The target is a DUF952 domain-containing protein from Euzebya.

Target sequence: MTAGPVIVHVIGRDEWAAVADVLAPASLEVEGFVHCADPDQVAGVIERYYADRDDLLLLQIDVGRVEAPIVREDTTGRGEAFPHVYGPIPRAAVVDVTPA

Starting minibinder: SEEEFYRRQLEWLIGVREKLVEEYKKAVKEDEEAYEELGEPVEEPAREIEEVKRLLKKGGDAKELLERFIEKRGDFLRDIYAFDREVLGIDLLP

This is the structural model for those sequences.
């Protein structure tokens, strides 16, 4: 609870099963960063972007274990900034995994 | 090392943004009318890419350059996302 701030990454069960040493989703290669959300943003993300999925996991990522820059940006123009991780995330930074 | 980590991430981000600029220019050539409202959103990002590469070659601090490059993305990503939403009907992740 007081173990430091976390951010959340939404991922499919099969994709998570394929992760080994680092979490490096396709967005890292295509956009240059990993899409994340603060905990209070997750429900809105699921509702807007993932409402028809039942195979999703929420990865709780310990910010203190992420070396790459974490930058809050509004890339959609909707007036809400989201944390983006500009580099790979060590698997060890994932401190909890829960169904979405 | 920390410097090597940030240098690698900066070089990777440079490559990503160069590719995005290139892909955008190709898309514009394929459908100029669809992109008319966006103007030339990649001109400023392309100049920043070249400036960051120059500073890195001159021995600039990789972490500071990476942070600058992230911050000075300009309207580039917002313009690309606006195009994807308005023209392609794609609702990209935040």
């Amino acid at each position: 609870m007081t173990a430091g701030p976390v951010i959340v990454h939404v991922i499919g069960r099969d994709e998570w099963a394929a992760v080994a040493d680092v979490l490096a989703p396709a967005s890292l290669e295509v956009e240059g960063f990993v899409h994340c959300a603060d905990p209070d943003q997750v429900a809105g993300v699921i509702e807007r972007y993932y409402a028809d999925r039942d195979d999703l996991l929420l990865l709780q990522i310990d910010v203190g274990r992420v070396e790459a820059p974490i930058v809050r940006e509004d890339t959609t123009g909707r007036g809400e900034a989201f944390p983006h991780v500009y580099g790979p995330i060590p698997r060890a930074a994932v401190v909890d995994v829960t169904p979405a | 090392s920390e410097e090597e980590f940030y240098r690698r991430q900066l070089e990777w981000l440079i490559g990503v943004r160069e590719k995005l600029v290139e892909e955008y220019k190709k898309a514009v050539k394929e459908d100029e009318e669809a992109y008319e409202e966006l103007g030339e959103p990649v001109e400023e990002p392309a100049r920043e890419i070249e400036e960051v590469k120059r500073l890195l070659k001159k021995g600039g601090d990789a972490k500071e350059l990476l942070e600058r490059f992230i911050e000075k993305r300009g309207d580039f990503l917002r313009d690309i996302y606006a195009f994807d939403r308005e023209v392609l009907g794609i609702d990209l992740l935040p």

All structures and binding outcomes described here are computed by a prediction model, and none is measured in a laboratory.

## Step 1: Positions 12 and 74

W12->H/G74->A is predicted to boost binding and becomes the parent, the design on which further swaps are made. In binder helix 1, W12 rests against target L28, whereas H12 hydrogen bonds to the L28 backbone and contacts target E29. In helix 4, A74 only grazes target E73, while binder R73 gains contact with target Y86. A smaller, polar ring plausibly suits the exposed backbone, though neither swap is tested alone.

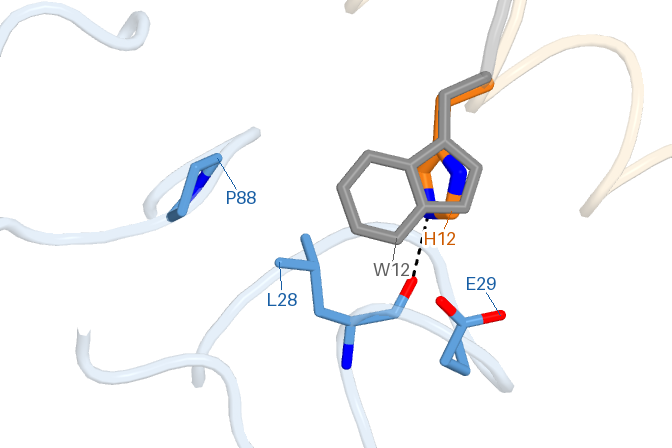
W12->H near target L28, E29 and P88, with the old side chain gray, the new one orange and target residues blue. Here and below, any dashes link polar atoms that lie close in one sampled model; some don't hold up in repeat predictions, and the text doesn't count them.

## Step 2: Positions 66 and 78

L66->I/R78->Q, both in helix 4, ranks about level with the parent and is not kept. Isoleucine covers target P69 as leucine does. Binder Q78 preserves arginine's hydrogen bond to the backbone of target D74 and lies against D74 and T75. Each replacement does much the same job as the original, which may explain the tie.

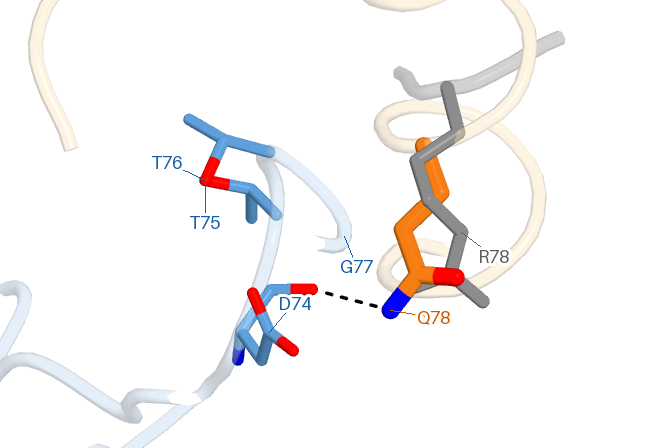
R78->Q beside target D74, T75, T76 and G77.

## Step 3: Positions 91 and 94

In the binder's terminal loop, D91->Y/P94->W leaves predicted binding essentially unchanged, so the parent stays. W94 keeps proline's contacts and extends to target H35, C36, A37, V45 and Y50. Y91, however, gives up aspartate's salt bridge to target R48 and its contact with Y49, finding no stable partner. The broader packing and the lost charge pair may cancel.

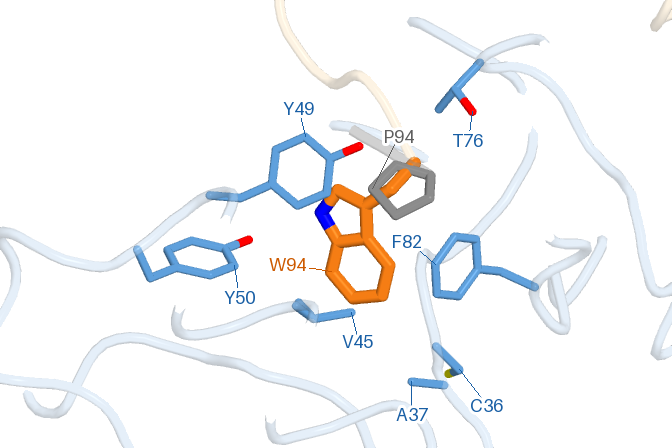
P94->W among target residues including V45, Y49, Y50 and F82.

## Step 4: Positions 5 and 92

F5->L/L92->Y ranks lower and is dropped. In helix 1, F5 spans target E67 and A68, while L5 reaches only E67. Binder I70 also loses target P69. In the loop, Y92 retains the hydrogen bond to target Y49, which uses the binder's backbone and needs no particular side chain. One reading is that L5 surrenders packing without offering the acidic E67 anything in return.

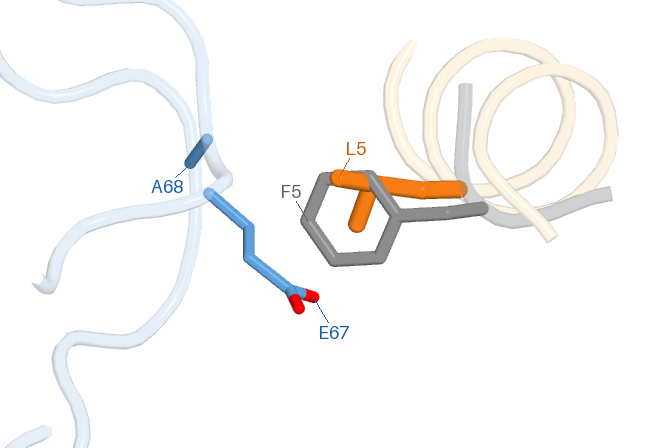
F5->L next to target E67 and A68.

## Step 5: Methionines at 5 and 92

By the model, F5->M/L92->M is less likely to bind, and the parent stands. M5, like leucine, meets target E67 but misses A68. M92 lacks the backbone hydrogen bond to target Y49 and only brushes that residue, E31 and T76. Binder R73 also leaves target Y86. These flexible, nonpolar side chains appear to add little that offsets the losses.

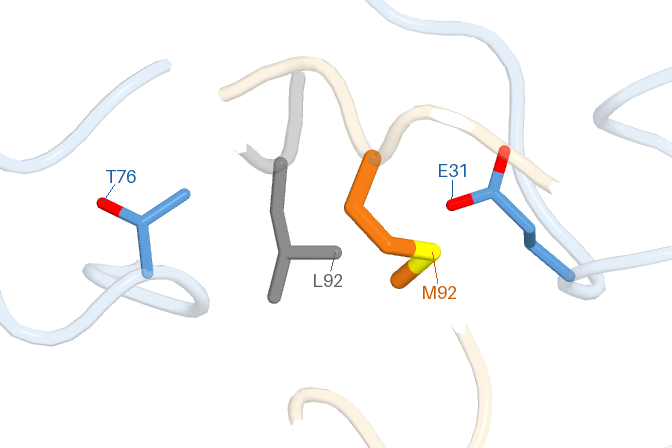
L92->M with target E31 and T76.

## Step 6: Positions 19 and 92

K19->R/L92->Q is predicted to bind better, and both swaps carry forward. In helix 1, K19 has no lasting contact, but R19 hydrogen bonds to the backbone of target E29 and V30 and leans on V30. Arginine's broad guanidinium group is well suited to bridging neighboring carbonyls. Q92 simply keeps the backbone bond to target Y49, so the visible gain lies at position 19, although a more polar loop residue could also contribute.

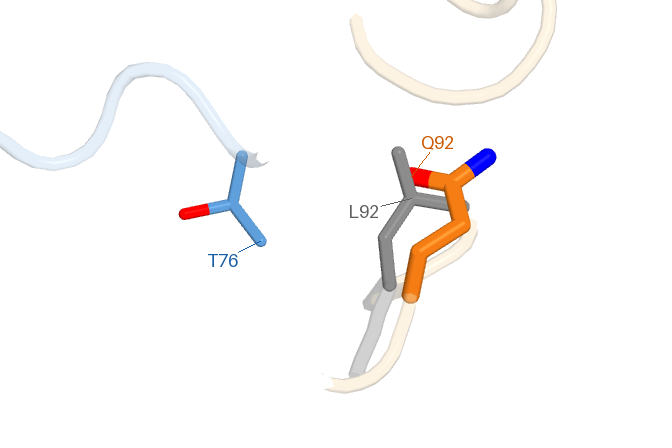
L92->Q near target T76.

## Step 7: Positions 20 and 81

L20->T/Y81->F is inferior by the score and is set aside. Position 20, in helix 1, skims target V30 either way, but neighboring binder R19 loses its bond to the V30 backbone. In helix 4, F81 sits against target T75 in place of tyrosine's faint contact with E31. Leucine may help position R19, and removing the tyrosine hydroxyl rules out a side-chain hydrogen bond to E31. Either could matter.

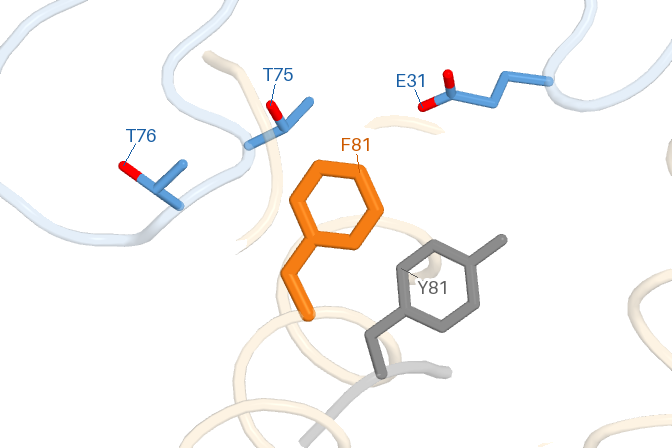
Y81->F with target E31, T75 and T76.

## Step 8: Isoleucines at 2 and 66

E2->I/L66->I is predicted to diminish binding, leaving the parent in place. At the start of helix 1, I2 replaces a negative charge near target E67 with a packing contact, and I66 still covers target P69. Binder R73 and Y81 even gain hydrogen bonds to target E31. These changes look harmless or helpful, so the contacts do not explain the result.

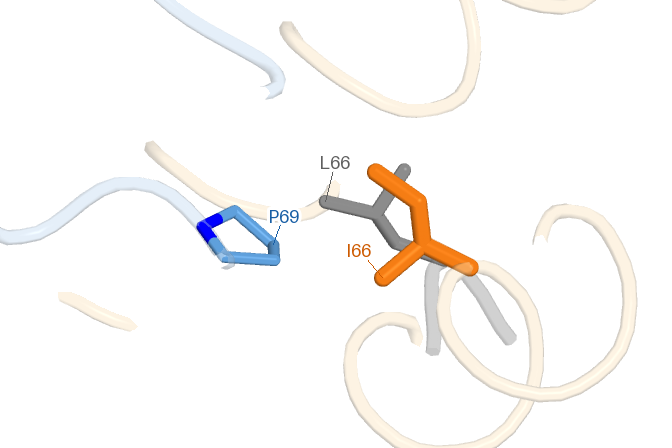
L66->I against target P69.

## Step 9: Positions 2 and 20

With E2->N/L20->A, the design ranks lower and is not retained. N2 removes the like-charge pairing with target E67 but hardly engages it. A20 no longer reaches target V30, and binder R19 again loses its bond to that backbone. New hydrogen bonds from binder R73 and Y81 to target E31 do not make up the difference. As in step 7, L20 may be supporting its neighbor.

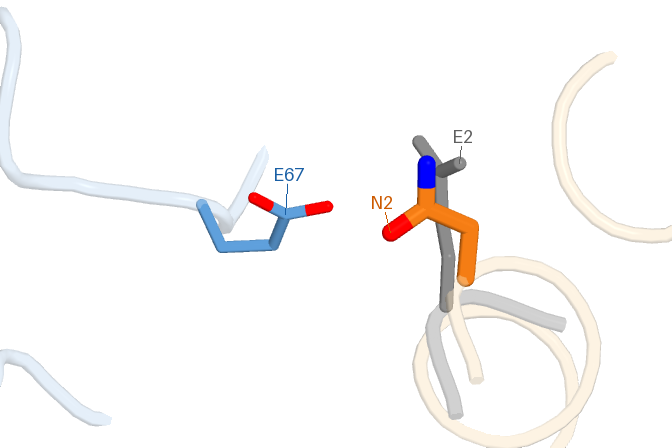
E2->N beside target E67.

## Step 10: Positions 9 and 16

Q9->Y/V16->Q, both in helix 1, is predicted to bind far worse and is discarded. The model cannot place this variant reliably, so its contacts are unknown. In the parent, Q9 lightly touches target Y86, G87 and P88, while V16 fits against target E31 and G32. A longer, polar side chain may fit poorly where valine approaches the backbone, but the pair does not isolate that effect.

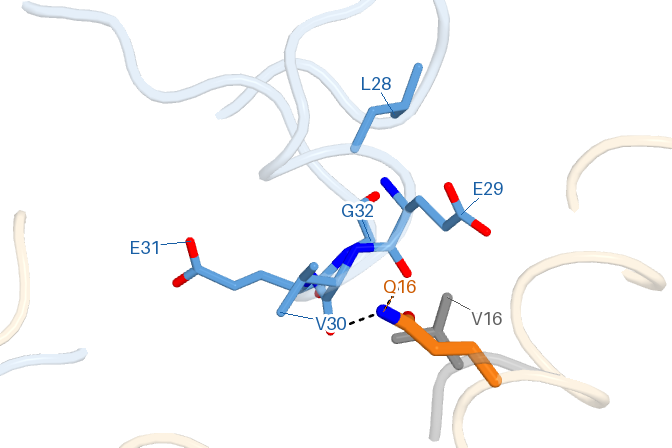
V16->Q with the target stretch from L28 to G32.

## Step 11: Positions 5 and 85

F5->M/R85->H ranks far lower, and the parent is kept. M5 again misses target A68. In helix 4, R85 lies against target T76, whereas the shorter H85 finds no steady partner, and binder R78 loses target G77. A weaker hold on this target loop may add to any cost of methionine, though the contact changes look modest for so large a drop.

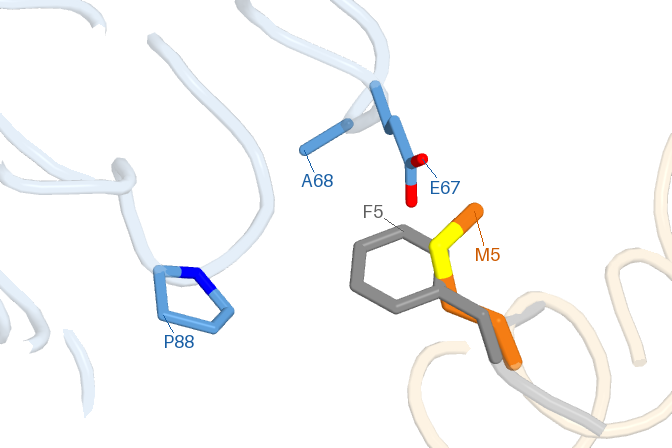
F5->M near target E67, A68 and P88.

## Step 12: Lysines at 13 and 78

The model finds L13->K/R78->K much less likely to bind, so neither swap is adopted. No dependable binding arrangement emerges. In the parent, L13 in helix 1 packs against target Y86, and binder R78 lies along target T75 and G77. Putting a charge into the nonpolar contact at position 13 is a plausible cause, although the loss of arginine may also count.

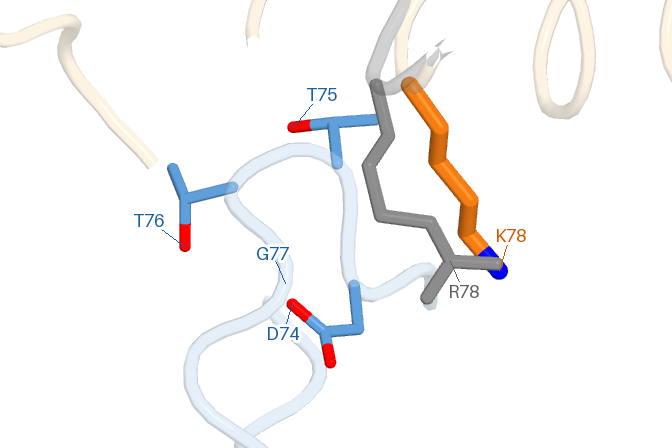
R78->K alongside target D74, T75, T76 and G77.

## Step 13: Positions 9 and 91

Q9->Y/D91->E is predicted to bind worse than this parent and is not taken up. Y9 hydrogen bonds to the backbone of target G32 and settles on Y86 and G87, which glutamine only grazes. E91 keeps the salt bridge to target R48 but loses contact with Y49, and binder Q92 loses its backbone bond to Y49. Reduced packing in the terminal loop may outweigh what tyrosine adds.

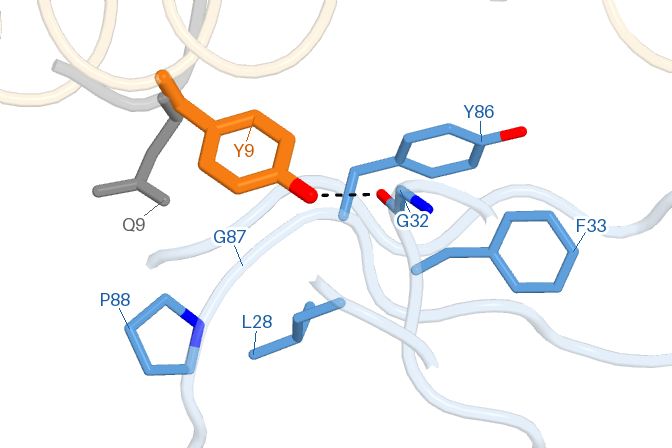
Q9->Y among target residues including G32, Y86 and G87.

## Step 14: Positions 6 and 13

Y6->R/L13->N is far inferior by the score and goes no further. The variant's placement is too uncertain to interpret. In the parent's helix 1, Y6 hydrogen bonds to the backbone of target E67 and covers P69, while L13 meets target Y86. Both polar replacements for L13 accompany large drops, suggesting a need for nonpolar packing there, though each comes with another swap.

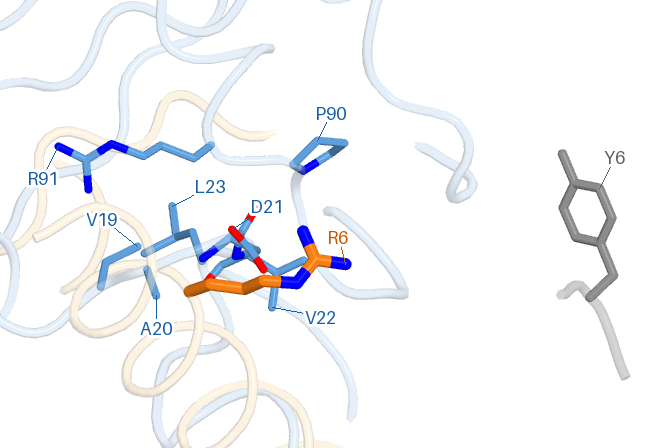
Y6->R, with the variant laid onto the parent's pose and target V19 to L23, P90 and R91 drawn.

## Step 15: Positions 20 and 94

L20->V/P94->L ranks lower, so the parent remains. V20 falls short of target V30. L94 touches target H35 and F82 but gives up proline's packing on Y49 and its backbone hydrogen bond to H84. The salt bridge from binder D91 to target R48 also disappears, as do the contacts of binder L77 with target F33 and binder R78 with target G77. Proline's rigid ring may help organize the loop in a way that leucine does not.

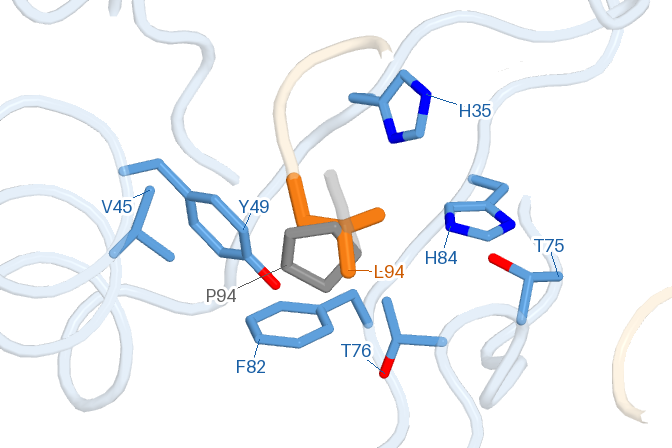
P94->L surrounded by target residues including H35, Y49, F82 and H84.

## Step 16: Positions 5 and 73

F5->R/R73->H is more likely to bind, by the model, and becomes the parent. R5 trades phenylalanine's packing for a salt bridge with target E67, a compensation that leucine and methionine cannot offer. In helix 4, R73 has no stable contact in the outgoing parent, whereas H73 hydrogen bonds to the backbone of target E31 and nestles against F33 and Y86. Both swaps plausibly help, even though binder Y6 loses its hold on target E67 and P69, and binder R19 its bond to target V30.

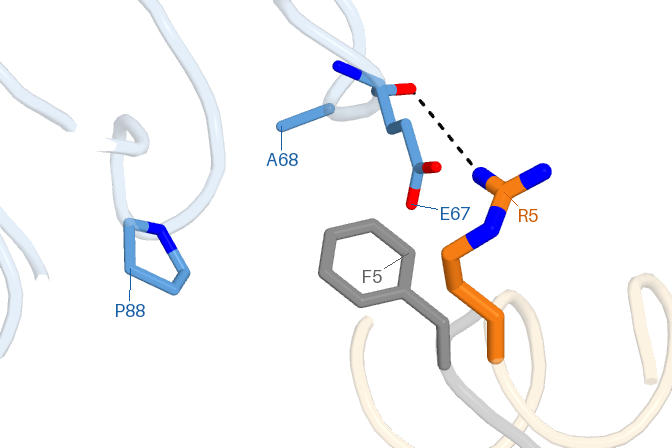
F5->R with target E67, A68 and P88.

## Step 17: Positions 9 and 91

On the new parent, Q9->Y/D91->E ranks higher and is kept. Y9 now lies across target A68, P69 and G87, a different seat from that in step 13. E91 retains contact with target Y49 and forms salt bridges with both target R48 and target R78, presumably helped by glutamate's extra reach. Binder Q92 again loses its backbone bond to Y49, so that loss alone cannot explain the earlier result. The same pair has opposite outcomes depending on whether the swaps of step 16 are present.

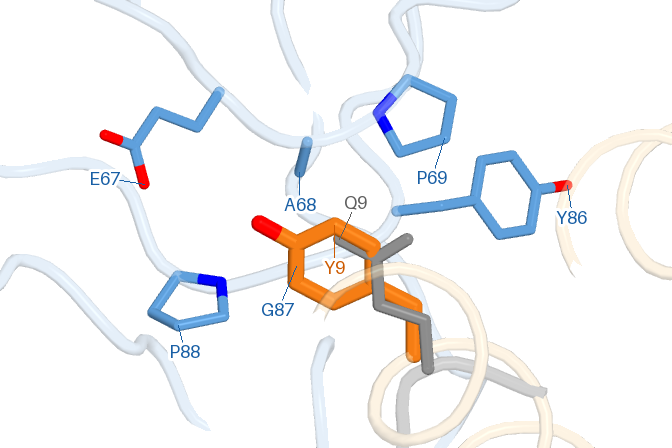
Q9->Y near target residues including A68, P69 and G87.

## The resulting design

The best design comes from step 17 and ranks far higher than the start, with a confidently predicted interface. It carries F5->R/Q9->Y/W12->H/K19->R/R73->H/G74->A/D91->E/L92->Q.

Final sequence: SEEERYRRYLEHLIGVRERLVEEYKKAVKEDEEAYEELGEPVEEPAREIEEVKRLLKKGGDAKELLERFIEKHADFLRDIYAFDREVLGIEQLP

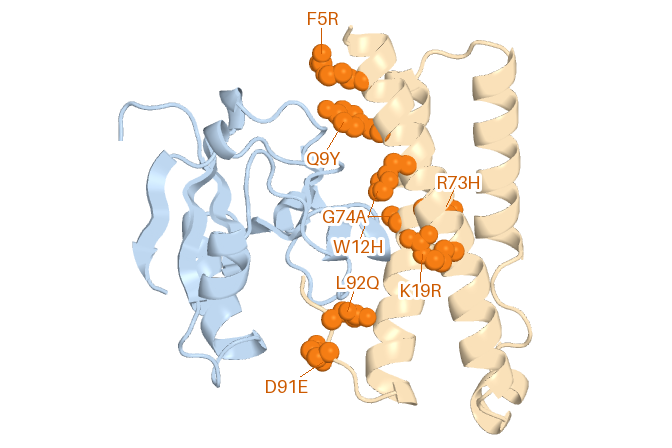
The whole final complex, with the target pale blue, the binder pale orange and side chains that differ from the start as orange spheres.

## What the predictions favor

Along binder helix 1, the predictions favor polar partners around a nonpolar center. Arginine at 5 pairs with target E67, while H12, R17 and R19 hydrogen bond to the target backbone at L28, E31 and E29, respectively. Binder L13 and V16 supply compact packing around target G32, and the rings of binder Y6 and Y9 cover target P69.

In helix 4, they favor nonpolar side chains at 66, 70 and 77, facing target P69, V71, Y86 and F33, and hydrogen bond donors at 78 and 81 for target D74 and E31. H73 arrives in a favorable pair, but its contacts are not among the main ones in the final complex.

In the terminal loop, they favor an acid at 91 that reaches target R48 and R78, leucine at 93 against target H35, Y49 and Y50, and a residue at 94 that preserves packing on target Y49 and the backbone bond to H84, as proline does.

The predictions argue against polar residues at 13, glutamine at 16, smaller residues at 20, leucine or methionine at 5, histidine at 85 and leucine at 94. Because every swap comes in a pair, these preferences are inferences, and a pair that ranks lower on one parent can rank higher on another.